# Mutating a minibinder against tubulin-specific chaperone A

An arginine projects from a helix of tubulin-specific chaperone A from Pezizales, with a second arginine and several glutamates nearby. This largely helical surface was the target for a 63-residue minibinder.

Target sequence: MPPPSALDIRTSSVVRLIKEESSYHKELASAKKSLEKMLAGEEPDEYELRQQRKVVEETKAMIPEVRTRLQTALEALKFQLELQKSPESEPAQCKEKAQKAIDDAQKLLGEALE

Starting binder: QFSFLRRYISRIQDEIDILRAELYEAAAERARGGDDDDDEDERTDAQIAALEARIAALERLLQ

The predicted pose of the binder on its target:
């Protein structure tokens, strides 16, 4: 297989980071639900509560960090796509994938953090 | 908890992506400019080799 183009590489990086951030949001929601369940029980184990609160806080901290990296990758992809406006520069499918990744990243980055 | 390891792996992937994009651009430049300037071709070949070596080193860290 030929090596991927710079446009494909930039697209894949954005897609990877979108998936990473989305995964942290799901993990954070699950960790918060587990904590709520522990707090609803009678006499919850204080040690287990402390560990679960730590999981929640650590997961929550990963989101701003990955969003910064996603913003950087997004700007690089937008720049690469502008360089390749000519129809002959890249296949239309690659440009469509790049634009979709841009739209998805902008949507995700536009959502408020909890 | 594996949060440090996940961050480490993800940051290495970021760097690999940057280097691969640079490698693609250097390879494309080499293909375009190879007819005119032997000194520039040698410099571009050295740049390509350095990028390949750096990428390989980072990929070994992900094993």
């Amino acid at each position: 297989m030929p090596p991927p183009s710079a446009l494909d590489i930039r697209t894949s990086s954005v897609v990877r980071l979108i998936k990473e951030e989305s995964s942290y949001h799901k993990e954070l929601a699950s960790a918060k639900k587990s904590l709520e369940k522990m707090l609803a029980g009678e006499e919850p184990d204080e040690y287990e509560l402390r560990q679960q609160r730590k999981v929640v806080e650590e997961t929550k901290a990963m989101i701003p960090e990955v969003r910064t990296r996603l913003q950087t990758a997004l700007e690089a992809l937008k720049f690469q796509l502008e360089l390749q406006k000519s129809p002959e520069s890249e296949p239309a499918q690659c440009k469509e994938k790049a634009q979709k990744a841009i739209d998805d990243a902008q949507k995700l980055l536009g959502e408020a953090l909890e | 908890q594996f949060s440090f390891l996940r961050r480490y792996i993800s940051r290495i992937q970021d760097e690999i992506d940057i280097l691969r994009a640079e490698l693609y651009e250097a390879a494309a430049e080499r293909a375009r400019g190879g007819d005119d300037d032997d000194d520039e071709d040698e410099r571009t070949d050295a740049q390509i080799a350095a990028l390949e070596a750096r990428i390989a080193a980072l990929e070994r860290l992900l094993q």

All structures and binding effects here were computed, not measured. Each round mutated the current lead, meaning the best design so far, and was compared with it.

## Round 1: Gln13Asp

Gln13, on the binder's first helix, lay against target Arg16. The Gln13Asp variant's predicted binding was weaker than the starting design's, and it could not be placed reliably on the target. Despite its complementary charge, aspartate may have been too short to pack along the arginine.

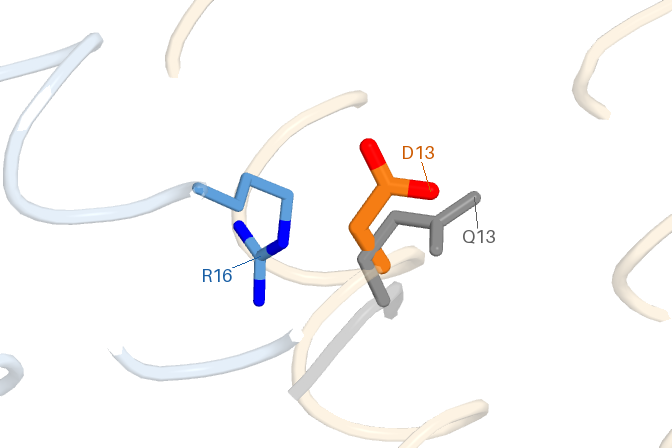
Gln13Asp beside target Arg16, with the old side chain gray, the new one orange and the target's residues blue. In every panel, a dashed line is a polar contact in that particular model; the discussion ignores those that don't recur across predictions.

## Round 2: Arg7Glu + Asp14Glu + Arg20Tyr

Binder Arg7 touched target Met62, Asp14 formed salt bridges with Arg16 and Arg69, and Arg20 rested on Ile9. This variant was predicted to be a far weaker binder, with no dependable docking arrangement. Glu7 may have been repelled by target Glu65, but any of the three mutations could have contributed.

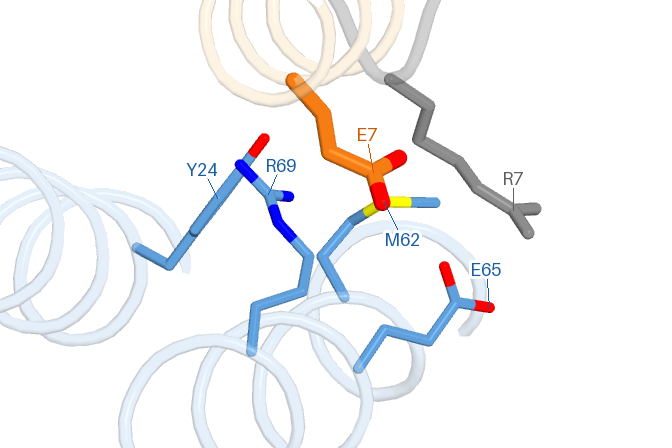
Arg7Glu with target Tyr24, Met62, Glu65 and Arg69.

## Round 3: Asp14Glu + Arg20Gln

The binder's Asp14 again started between two target arginines, and Arg20 against Ile9. Basically, the pair pushed predicted binding sharply downward and left the pose uncertain. Glutamate keeps the charge but adds a methylene, possibly misaligning the salt bridges, although Arg20Gln could not be excluded.

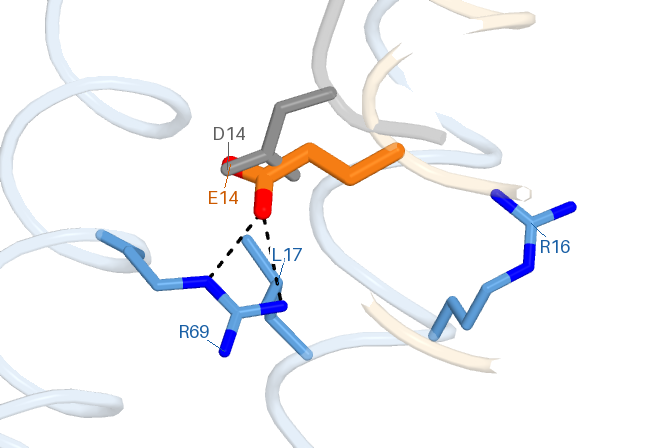
Asp14Glu with target Arg16, Leu17 and Arg69.

## Round 4: Arg7Tyr + Asp14Asn + Asp17Gln

Alongside binder Arg7 on Met62 and the bridging Asp14, Asp17 paired with target Arg16 and hydrogen-bonded to Ser13. Given these mutations, modelled binding dropped steeply, and no trustworthy complex emerged. Neutralizing both aspartates removed Arg16's charged partners, a plausible cause, though Tyr7 arrived too.

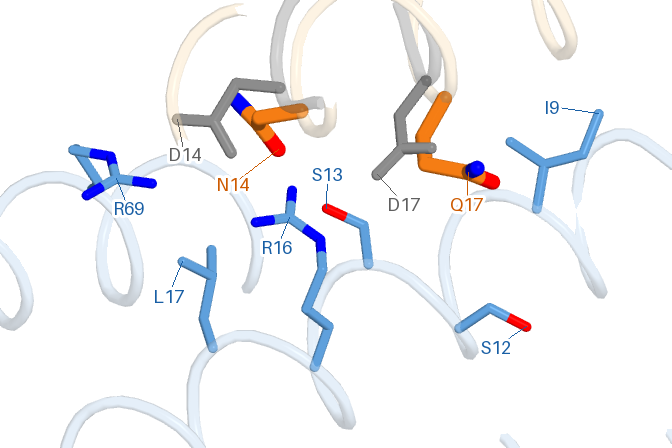
Asp17Gln and Asp14Asn, laid onto the earlier design's pose, with target Ile9, Ser13, Arg16 and Arg69.

## Round 5: Gln13Lys + Glu25Tyr

Binder Gln13 packed on target Arg16, while Glu25, farther along the helix, only grazed Gln80. The model indicated that these mutations would improve binding, and the variant became the current lead.

Lys13 kept the Arg16 contact despite their like charges, suggesting that reach mattered more than charge there. Tyr25 packed on target Ala6 and hydrogen-bonded to Gln80, a job suited to a ring tipped with a hydroxyl. Neither mutation was tested alone.

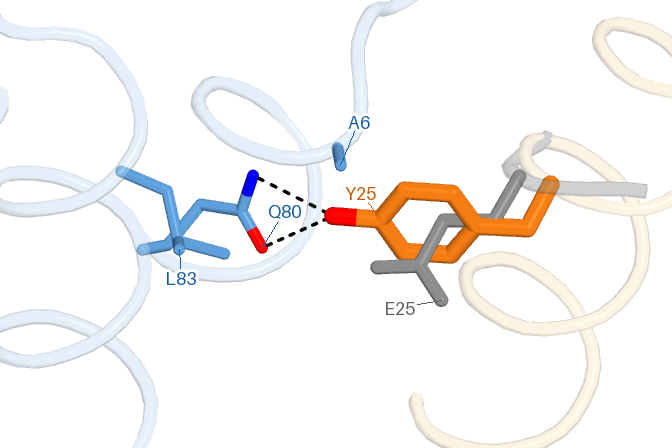
Glu25Tyr with target Ala6, Gln80 and Leu83.

## Round 6: Arg6Ile + Asp14Glu + Ile18Ala

Binder Arg6 lay on target Tyr24 and paired with Glu27, Asp14 held both arginines, and Ile18 brushed Arg10. This combination was flagged as probably far looser than the current lead, and its placement was unreliable. Isoleucine could not replace Arg6's salt bridge, and the longer Glu14 was again a suspect.

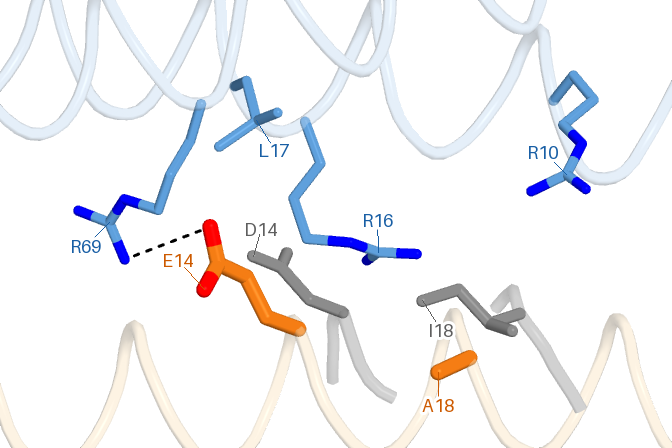
Asp14Glu and Ile18Ala with target Arg10, Arg16, Leu17 and Arg69.

## Round 7: Arg6Lys + Arg11Leu

Binder Arg6 contacted target Tyr24 and Glu27, while Arg11 paired with Glu65 but sat against the like-charged Arg69. The variant's computed binding was on par with the current lead's, so it was not kept.

Lys6 left Tyr24, retained the Glu27 salt bridge and hydrogen-bonded to Ser23. Leu11 packed on Arg69, perhaps offsetting its lost salt bridge by removing a repulsion.

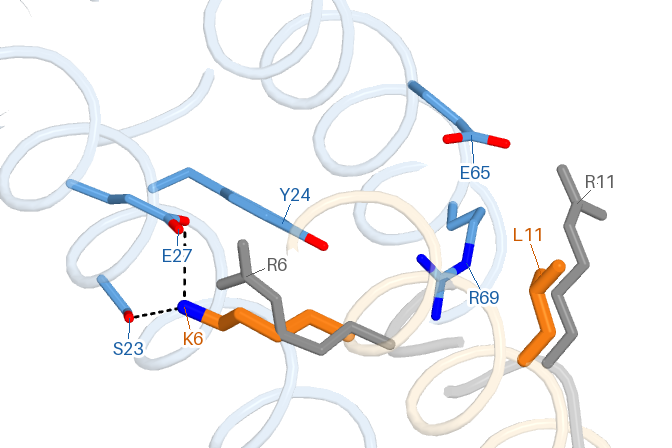
Arg6Lys and Arg11Leu with target Ser23, Tyr24, Glu27, Glu65 and Arg69.

## Round 8: Ala21Val

Binder Ala21 scarcely reached target Ile9 and Arg10. The Ala21Val variant was predicted to be a much stronger binder and took over as the current lead.

Val21 packed on target Ala6, Ile9 and Arg10. Its two extra methyl groups probably filled a gap lined by small or aliphatic side chains, including the arginine's hydrocarbon stem. Because it came alone, this mutation earned the credit.

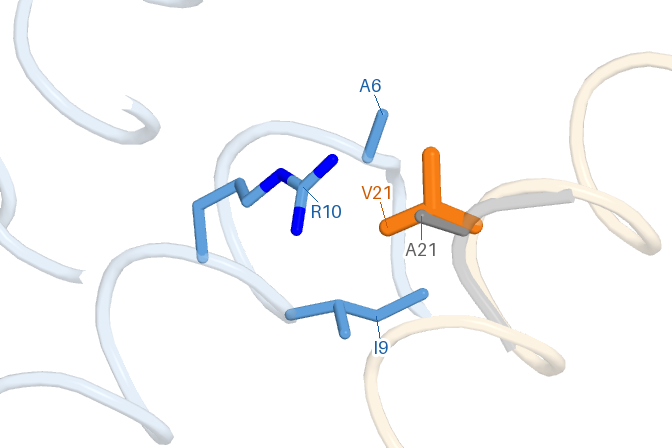
Ala21Val with target Ala6, Ile9 and Arg10.

## Round 9: Tyr8Arg + Arg20Lys + Glu42Lys

Binder Arg20 rested on target Ile9, whereas Tyr8 and second-helix Glu42 had no lasting target contact. The trio moved predicted binding essentially nowhere and was set aside.

Lys20 still reached Ile9, and the other two stayed clear. Elsewhere, binder Ser10 gained a backbone hydrogen bond with Arg16, Asp17 shifted its packing from Ser13 to Ile9, and Arg6 left Tyr24, apparently without net effect.

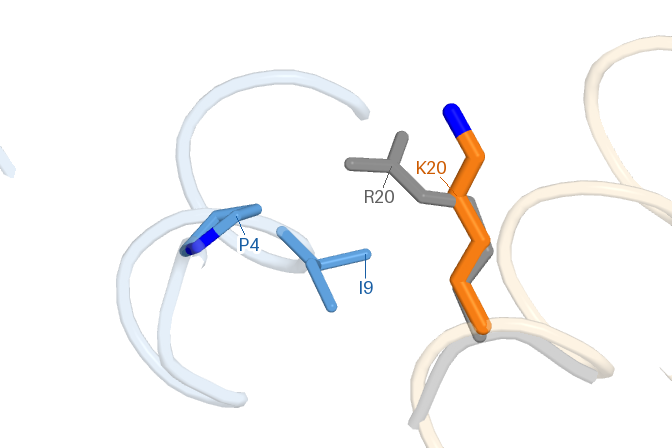
Arg20Lys with target Pro4 and Ile9.

## Round 10: Ser3Ile + Ile18Glu + Ala27Arg

Binder Ser3 touched target Met62, while Ile18 and Ala27 made no persistent contact. With these mutations, expected binding rose, and all three were carried forward.

Ile3 packed against target Tyr24, Glu58, Thr59 and Met62, covering a patch that serine was probably too small and polar to exploit. Glu18 formed a salt bridge with Arg10, and binder Arg7 gained one with Glu65. Arg27 stayed off the target. Both packing and charge pairing may have helped.

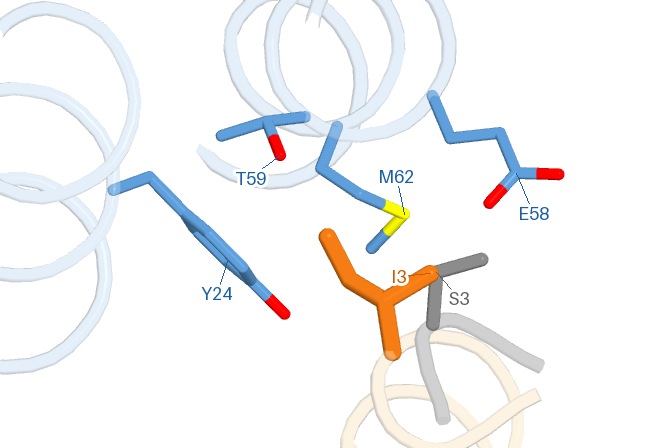
Ser3Ile with target Tyr24, Glu58, Thr59 and Met62.

## Round 11: Arg11Leu + Gly33Arg

Binder Arg11 paired with target Glu65, and Gly33 sat in a loop off the interface. These mutations would probably leave binding untouched, by the model's estimate, so the current lead stayed. Leu11 again exchanged the salt bridge for packing on Arg69, seemingly an even trade, while Arg33 found no partner.

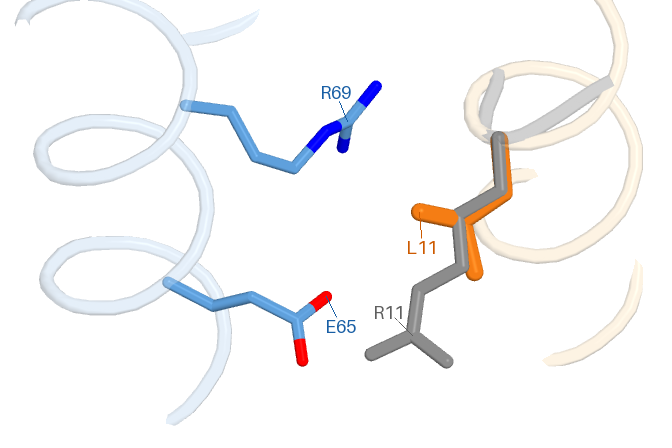
Arg11Leu with target Glu65 and Arg69.

## Round 12: Asp41Glu

Asp41, on the binder's second helix, had no regular contact with the target. Asp41Glu came out as probably indistinguishable from the current lead in predicted binding and was dropped. Glu41 was equally remote, so the extra length presumably had nothing to disturb.

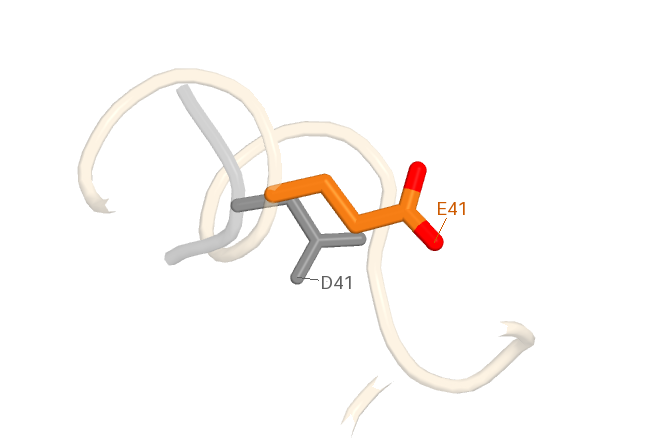
Asp41Glu, with no target residue close enough to draw.

## Round 13: Leu5Ile + Ile12Thr

Binder Leu5 and Ile12 belonged to the contacting helix but did not themselves engage the target. The variant's modelled binding matched the current lead's, and it was not adopted. Neither replacement made contact, which likely explained the tolerance.

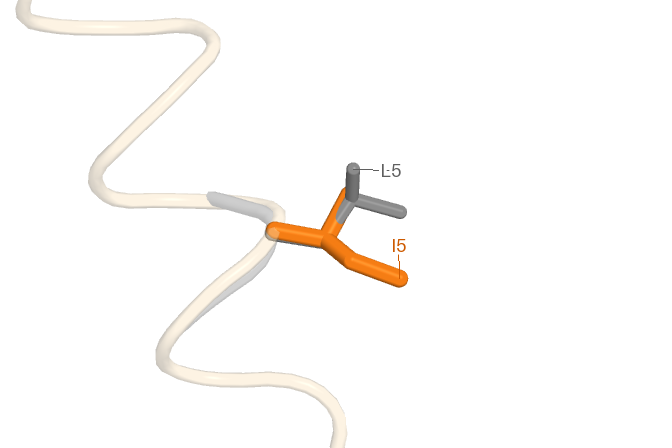
Leu5Ile, with no target residue within drawing range.

## Round 14: Arg20Lys

Binder Arg20 packed on target Ile9. The Arg20Lys variant was predicted to bind no differently from the current lead, which was retained. Lysine preserved the contact, suggesting that the hydrocarbon stem common to both residues did the work.

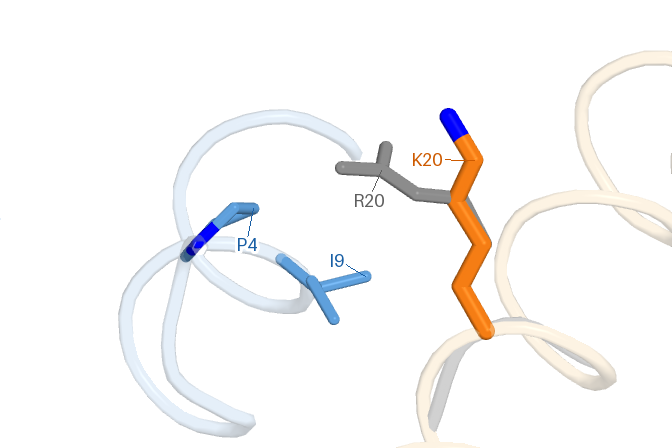
Arg20Lys beside target Pro4 and Ile9.

## Round 15: Gln1Ser

Gln1, at the binder's N-terminus, only skimmed target Glu58. Gln1Ser pushed computed binding neither up nor down and was not kept. Serine's contact was just as marginal, so this end probably contributed little.

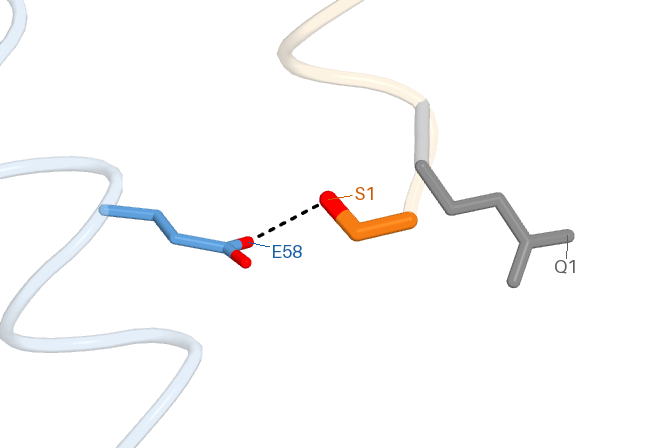
Gln1Ser near target Glu58.

## Round 16: Ser10Asp + Arg11Glu + Asp14Glu

Binder Ser10 hydrogen-bonded to target Glu20 and Arg69, Arg11 paired with Glu65, and Asp14 bridged Arg16 and Arg69. With all three mutated, predicted binding fell heavily, and the current lead stood.

Asp10 lost the hydrogen bonds and put a negative charge beside Glu20. Glu11 gave up Glu65 and hardly reached Arg69, while binder Arg7 stopped packing on Glu65. Glu14 kept its salt bridge to Arg69 but lost Arg16. Together, the mutations appeared to unravel the central polar network.

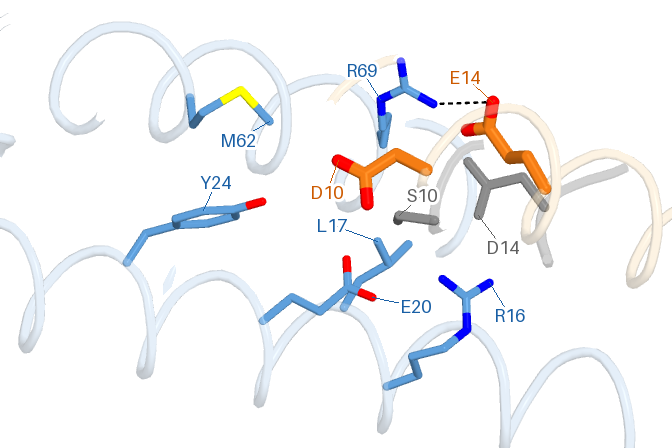
Ser10Asp and Asp14Glu with target Arg16, Glu20 and Arg69 among the surrounding residues.

## Round 17: Gln1Ser + Arg11Leu + Ala31Lys

Binder Gln1 grazed target Glu58, Arg11 paired with Glu65, and Ala31 was off the interface. The model indicated that binding would be unaffected, so nothing was carried forward. Ser1 remained marginal, Lys31 made no contact, and Leu11 repeated its apparently neutral switch to Arg69. Binder Ser10 added a hydrogen bond to Arg16 without evident benefit.

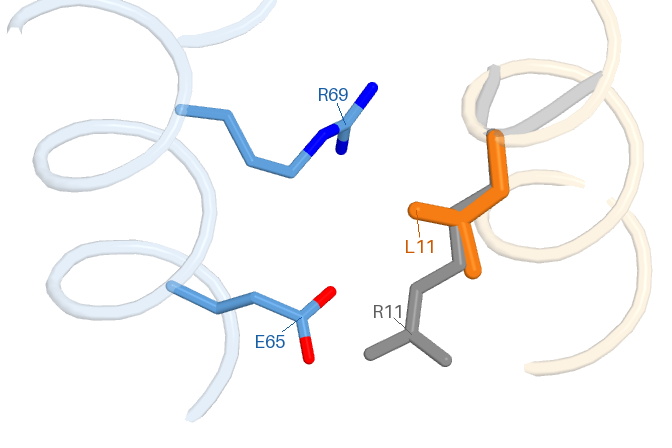
Arg11Leu beside target Glu65 and Arg69.

## The final design

The best design came from round 10 and carried Ser3Ile + Gln13Lys + Ile18Glu + Ala21Val + Glu25Tyr + Ala27Arg. Its interface was modelled with confidence, and it was predicted to bind far more strongly than the start.

Final binder: QFIFLRRYISRIKDEIDELRVELYYARAERARGGDDDDDEDERTDAQIAALEARIAALERLLQ

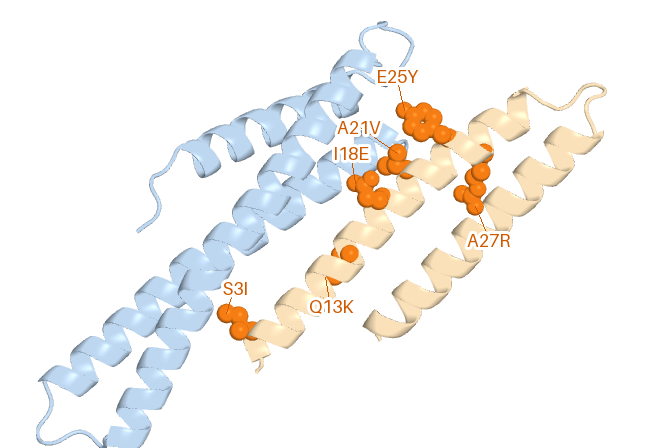
The final complex, with the target pale blue, the binder pale orange and side chains that differ from the start as orange spheres.

## What this target wants

The predictions favored a single contacting helix with a polar center and packing at both ends. In the center, binder Ser10 hydrogen-bonded to target Glu20 and Arg69, Asp14 bridged Arg16 and Arg69, and Asp17 engaged Arg16 and Ser13. Around them, positive side chains at binder positions 6 and 7 met target Glu27 and Glu65, and Glu18 met Arg10.

The clearest computed gain came from valine at binder position 21, against target Ile9 and Arg10. Improved designs also had Ile3 on the Tyr24 and Met62 patch and Tyr25 by Ala6 and Gln80, though neither was isolated. Binder Tyr24, never mutated, covered target Ser5 and Ala6. Position 11 accepted arginine or leucine, position 20 arginine or lysine, and position 13 suited the longer glutamine or lysine.

The predictions argued against aspartate at binder position 13 and against combinations that placed acids near target Glu20 or Glu65. Above all, they favored leaving Asp14 alone: every variant that lengthened or neutralized it had far weaker predicted binding, although each carried other mutations too.